Side-chain preferences of a nanobody at the surface of HycH

The target was the formate hydrogenlyase maturation protein HycH from Gammaproteobacteria, with the sequence: MADQVFFYRLSRKFVDEQFDVPEEAKEVMYYSLAIGHHLGIVDCLSADLVCPLTGYRDWVAKLPEGSEARRKMEGFLTFGEITVYREHCHMLACAFDRLRKAQGVLDEQQLGWTDTFMDQLTALYNDPHMYLMVRSR

The starting binder was a nanobody (VHH), with the sequence: QVQLQESGGGLVQAGGSLRLSCAASGFTLSDYGSGWYRQAPGKEREFVAWIFIRGNTFYADSVKGRFTISRDNAKNTVYLQMNSLKPEDTAVYYCARLDFEDGRFFFYWGQGTQVTVSS

The predicted pose of the binder on its target:
């Protein structure tokens, strides 16, 4: 069974405004924070894009060799998780925008992933509270 | 042969509007991401607005809601509509195209057009 790659769109706004945390949820909240995940796992974590690990690897390998965008996306393959903040959006969007235009490079599934990812990047750029987490679970 | 020619700059009173144009020649503009940067005296060139090949747009926080980037593929031209101008918008505005050569991204810059906003 191939592992999957999840692109979670998170918002600090929901976590920062949460007040009443039930006692039974406090352990989950503490655990999520202790392992470096945003509290949004409990309330607002949503995976807008899911792709197979093998598909992710093939998709990322189509980015220009040596580019910052490729290094950033390969970070998931190296470190098991990456976080995409607003400062990464323009560079990533430029790279995927060009890749999307290239004839015969991306297959239909990868074109769909690219369109979804570019929508995520646009949302991040327009909302300073948002970020992405790319991880295997 | 590749050329980006900006026009539409000038002197305008605060609160006024200008529309910048960047006419592309020697290439098809819609095959590239393109946009605008600006440089005020003594400052580094800074991002203003971008339109991707796909059509998505990005804006710097300082101009969001006031400036609108658009592209007319038939005229091979990208525009920057600037409304509610402020003195801090005073700068040379550069049209840019994103190039990719030898594994690296580069900006191809126009010559620039001066925008001066008086109080």

The site comprised mainly helical HycH residues from R86 to K101 and from D115 to N126, together with a loop around P64. Residues are numbered sequentially along each chain, not by an antibody scheme. All structures and effects on binding were computed by a structure prediction model, not measured. Each step made one mutation in the binder and was compared with the best design so far.

The first step, R54Y, replaced a CDR2 arginine that formed salt bridges with target D115 and D119 and lay against R100 and M118. Computed binding went down sharply. The model could not place the variant with confidence, so the cause was uncertain, although a rigid ring may have fitted poorly where a flexible chain had been.

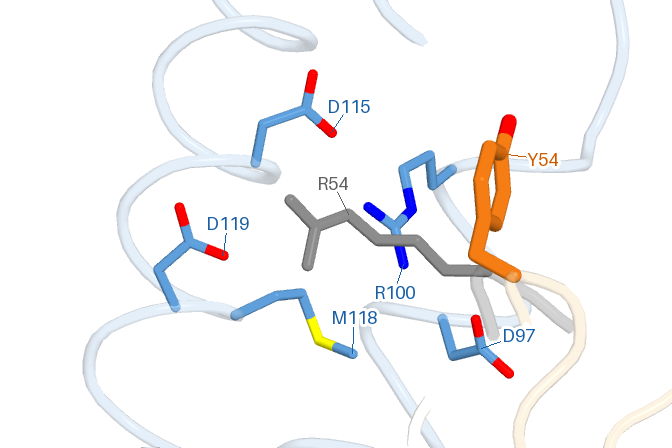
R54Y, with the old side chain in gray, the new one in orange, and target D97, R100, D115, M118 and D119 in blue. The close-ups each come from a single predicted structure, whose polar contacts are dashed; the text counts only contacts that most of the models share.

The second step, F52N, changed a CDR2 phenylalanine that rested on target H90, A93, C94, D97 and M118. This was predicted to impair binding severely, and no reliable complex emerged. A small polar amide probably could not replace a ring spanning so much of the helical surface.

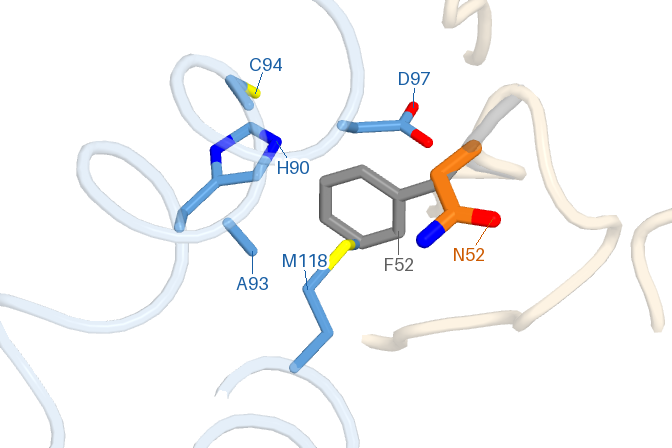
F52N laid onto the earlier design's pose, with target H90, A93, C94, D97 and M118.

In the third step, R54W put tryptophan in place of the arginine paired with target D115 and D119. By the model, the variant was far less likely to bind. Its placement was again uncertain, and the result suggested that large aromatic groups suited this position poorly.

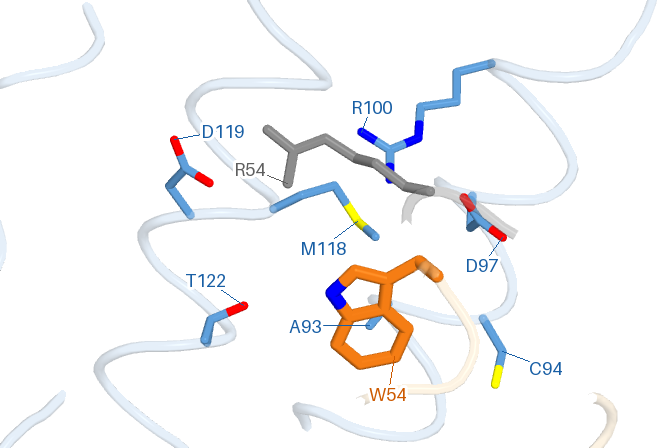
R54W among target residues including D97, R100, M118 and D119.

The fourth step, I53T, altered a CDR2 isoleucine that touched target D97 and K101 and hydrogen-bonded to D97 through its backbone. The mutation was predicted to improve binding and was carried forward. Threonine kept those contacts and added hydrogen bonds to target D97 and R100, so its hydroxyl appeared to suit this charged patch better than a purely nonpolar group. In CDR1, binder D31 and Y32 settled against target K101 and R98, respectively, while binder F52 lost contact with H90 and R54 lost its backbone bond to D97.

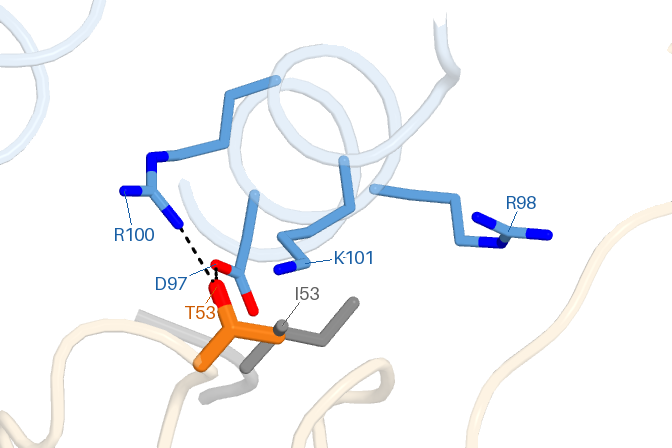
I53T beside target D97, R98, R100 and K101.

The fifth step, F100W, enlarged a CDR3 ring that by then lay against target P64 and R98. Computed binding went up, and this became the best design so far. Tryptophan retained both contacts and also reached target L99, probably because its larger ring covered more of the surface between loop and helix.

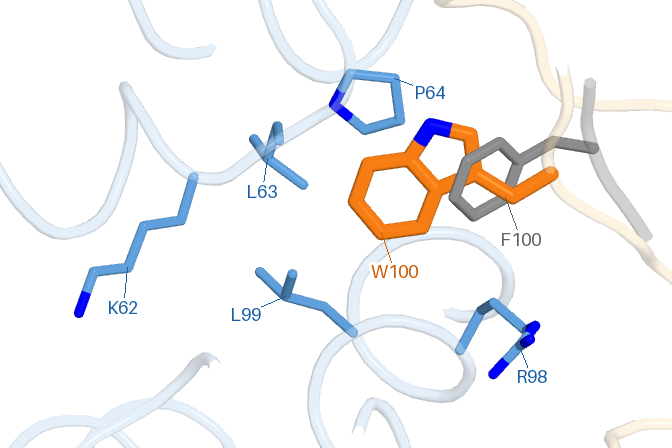
F100W with target K62, L63, P64, R98 and L99.

The sixth step, F105L, removed another CDR3 ring, one that contacted target P64, S67, A95 and R98. Predicted binding was essentially unchanged, and phenylalanine was kept. Leucine only grazed target C94. Contacts shifted elsewhere, with binder N56 gaining a hydrogen bond to target D119 and binder W50 leaving target H90, among other changes. The gains may have offset the losses, or the ring may have contributed little.

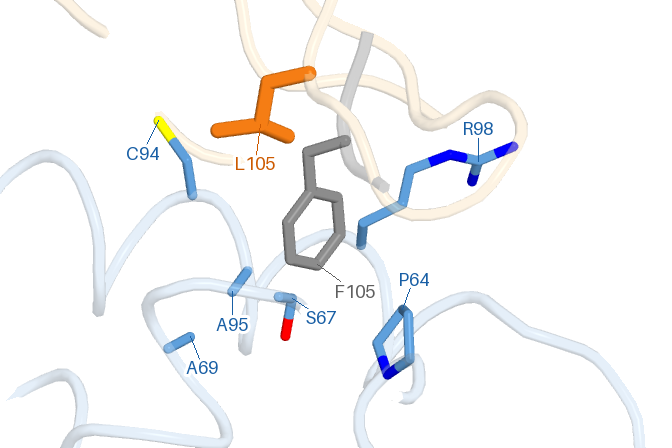
F105L with target P64, S67, A69, C94, A95 and R98.

In the seventh step, L98P changed a CDR3 leucine that touched target C94. It was predicted to strengthen binding and joined I53T and F100W. Proline still touched C94, and the differences lay elsewhere. Binder G33 gained a backbone hydrogen bond to target D97, N56 bonded to D119, and F47 met Y125. Hydrogen bonds from binder R54 to the target D115 backbone and from the Y59 backbone to Y125 were lost, as was the contact of binder W100 with L99. Because proline restricts the backbone, it may have held CDR3 in a shape that seated the neighbouring loops better.

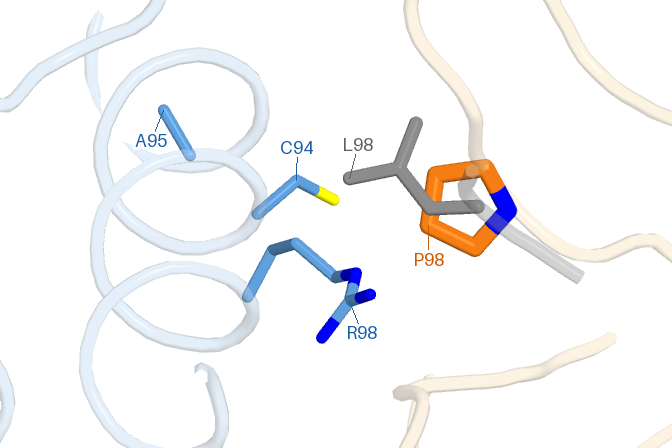
L98P near target C94, A95 and R98.

The eighth step, R54K, exchanged an arginine that now lay against target R100 and D115 and formed salt bridges with D115 and D119. Computed binding stayed about level, so the mutation was not kept. Lysine preserved the bridge to D119, hydrogen-bonded to the D115 backbone and touched R100 and M118. Another flexible, positive side chain was apparently an adequate substitute.

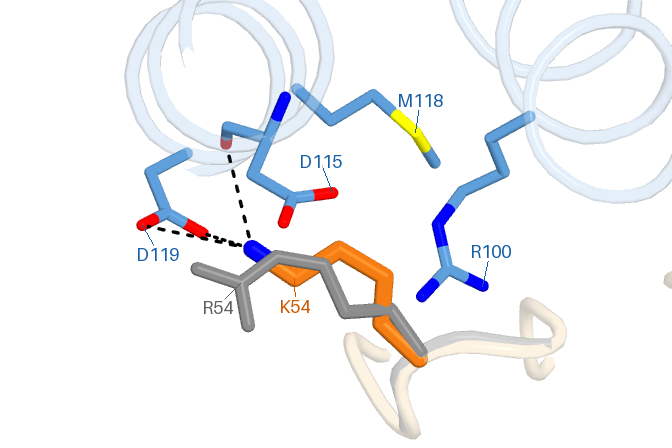
R54K with target R100, D115, M118 and D119.

The ninth step, G103A, added a methyl group to a CDR3 glycine that only brushed target residues E65 to E68. This was predicted to diminish binding, and glycine was retained. Alanine made no persistent contact. Binder W100 gained contacts with target D97, R98 and K101, but binder G33 lost its bond to D97 and W50 left H90 and C94. Glycine may have allowed a loop conformation that alanine disfavored.

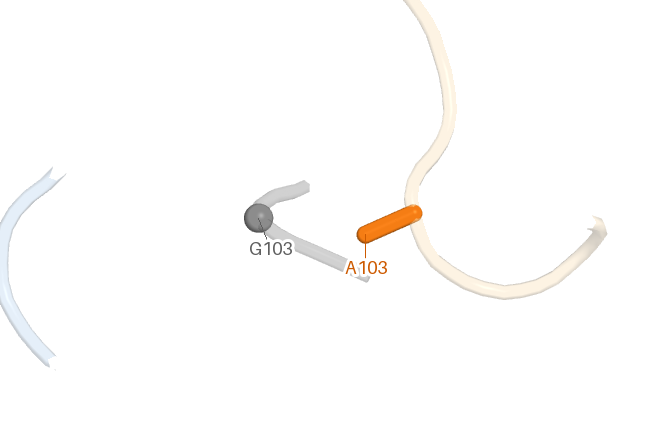
G103A, with the old binder laid onto the new pose and no target residue near enough to be drawn.

In the tenth step, S30W placed a large ring at a CDR1 serine that scarcely reached target K101. The variant was about as likely to bind, by the model, and was set aside. Tryptophan bonded to K101 through its backbone, while binder D31 stopped packing against that lysine. The ring itself found no partner, which probably explained its lack of effect.

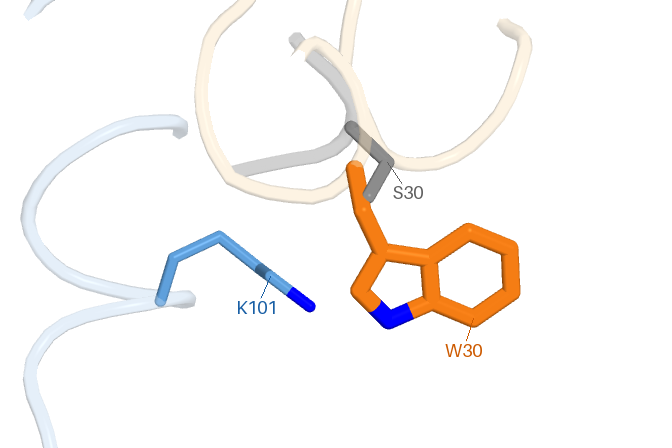
S30W beside target K101.

The eleventh step, N56R, replaced a CDR2 asparagine that hydrogen-bonded to target D119 and T122. Computed binding hardly moved, and asparagine stayed. Arginine formed a salt bridge with D119, bonded to the D115 backbone and touched M118. However, the T122 contact disappeared, along with the bonds from binder G33 to target D97 and from binder T53 to target R100. One set of polar contacts seemed to have been traded for another of similar worth.

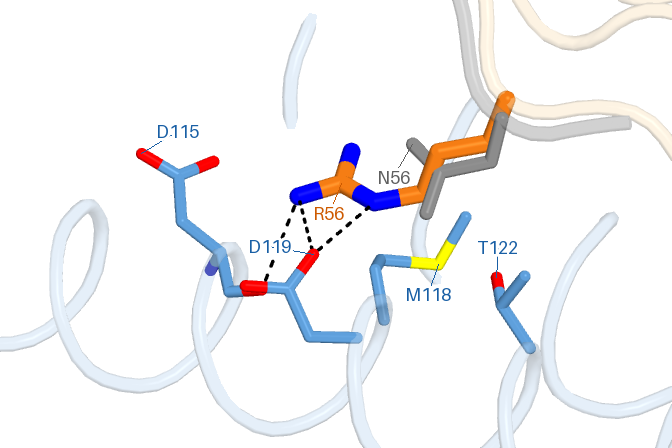
N56R with target D115, M118, D119 and T122.

The twelfth step, G33K, changed the CDR1 glycine whose backbone bonded to target D97. The mutation was predicted to weaken binding greatly and was dropped. With no dependable arrangement of the two chains, contacts could not explain the result. One possibility was that a charged group was costly to bury here, close to target R98.

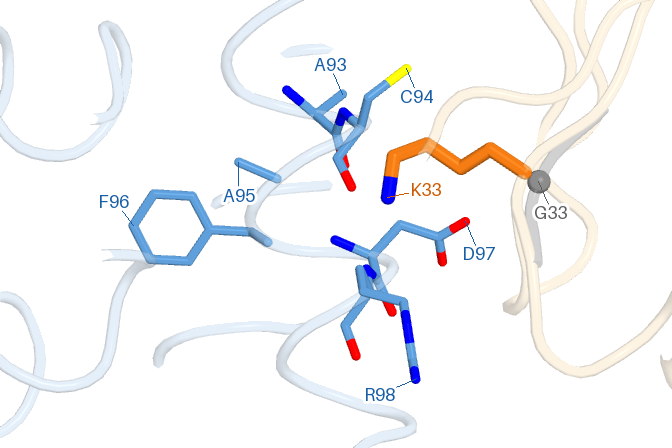
G33K laid onto the earlier design's pose, with target residues A93 to R98.

In the thirteenth step, R54S shortened the side chain that bridged to target D115 and D119. Predicted binding remained much the same, and the best design so far stood. Serine made neither salt bridge, but it touched target R100 and formed a backbone hydrogen bond to D97. A positive charge at position 54 therefore seemed dispensable, at least in this background.

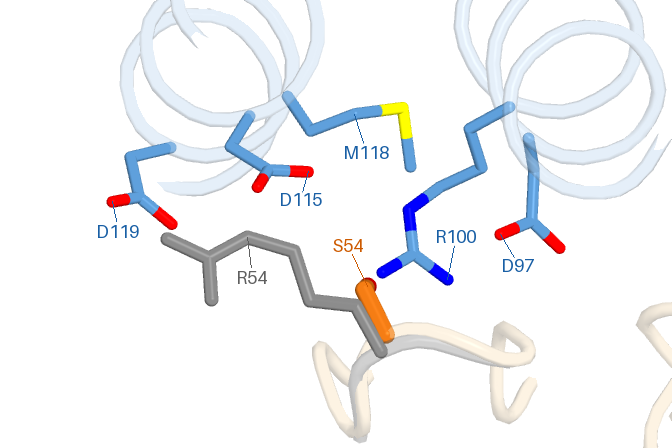
R54S with target D97, R100, D115, M118 and D119.

The fourteenth step, G33L, returned to the glycine bonded to target D97. It left computed binding about where it was and was not adopted. Leucine lost that bond and lay against target C94, which binder F52 and P98 no longer touched, while the backbone of binder T57 bonded to target N126. Since the position could accept some bulk, the earlier result with lysine more plausibly reflected charge than size alone.

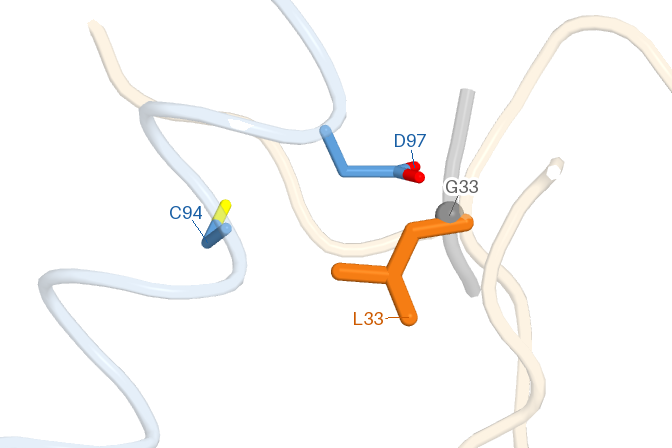
G33L next to target C94 and D97.

The fifteenth step, F58H, altered a CDR2 ring in contact with target C89, H90, A93, L121, T122 and Y125. Computed binding fell steeply, and phenylalanine was kept. The nanobody was modelled in a different orientation, with histidine against target M130. The smaller, more polar ring was probably a poor match for the largely nonpolar patch that phenylalanine had covered.

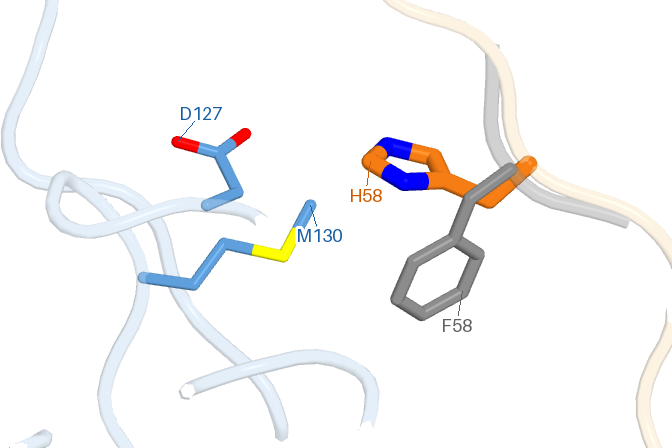
F58H, with the old binder laid onto the new pose and target D127 and M130 drawn.

The sixteenth step repeated R54Y, now in the design carrying three mutations, where arginine touched target R100 and paired with D115 and D119. It was predicted to impair binding and was not kept, although the drop was smaller than in the first step. Tyrosine lay against R100 and D115 without salt bridges, and the hydrogen bonds from binder G33 to target D97 and from binder N56 to target D119 were lost. As serine had been tolerated, disturbance by the ring was a likelier cause than loss of charge.

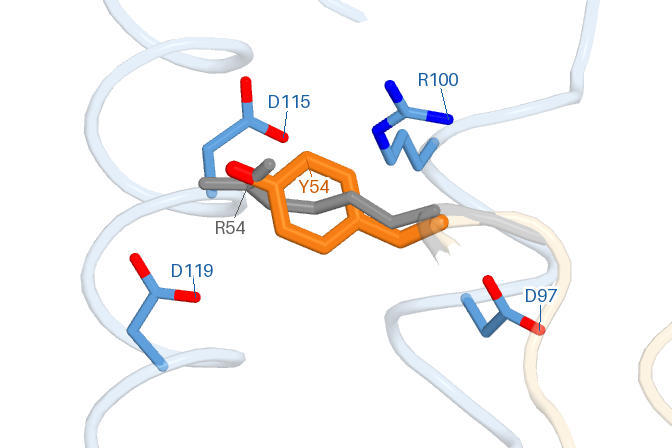
R54Y with target D97, R100, D115 and D119.

The seventeenth step, Y32F, removed the hydroxyl from a CDR1 tyrosine that both lay against target R98 and hydrogen-bonded to it. No appreciable change in binding was predicted, and tyrosine remained. Phenylalanine kept the packing without the hydrogen bond, suggesting that the bond added little.

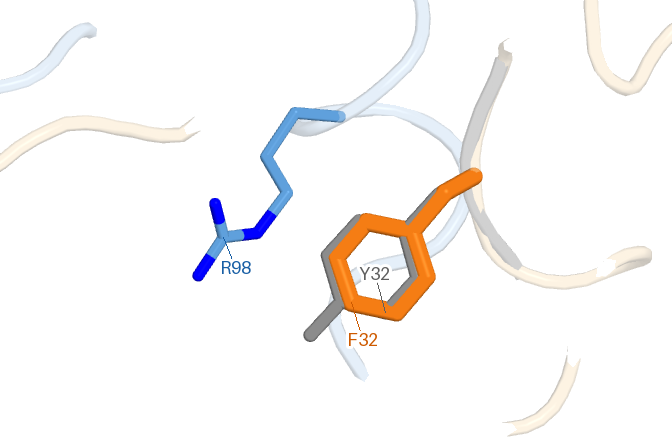
Y32F beside target R98.

The best design overall carried I53T, L98P and F100W and was, by the model, far more likely to bind than the starting nanobody. Its interface was predicted with confidence, and its sequence was: QVQLQESGGGLVQAGGSLRLSCAASGFTLSDYGSGWYRQAPGKEREFVAWIFTRGNTFYADSVKGRFTISRDNAKNTVYLQMNSLKPEDTAVYYCARPDWEDGRFFFYWGQGTQVTVSS

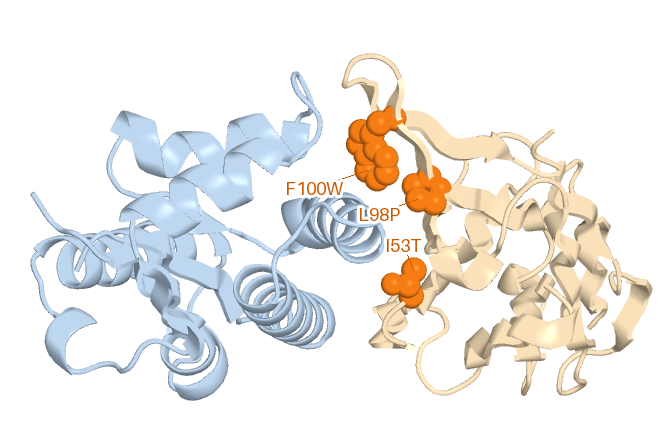
The final complex, with HycH in pale blue, the nanobody in pale orange and the side chains that differ from the start as orange spheres.

Taken together, the predictions favored an interface built on CDR2, with phenylalanines at binder positions 52 and 58 covering the helical surface around target A93 and a threonine at 53 hydrogen-bonding to target D97 and R100. In CDR3 they favored proline at 98, tryptophan at 100 against target P64 and R98, and glycine at 103. Position 54 accepted arginine, lysine or serine, and the substitutions tried at 30, 32, 56 and 105 made little difference, as did leucine at 33. The changes to avoid, by the model, were smaller, more polar residues at 52 or 58, aromatic rings at 54, lysine at 33 and alanine at 103.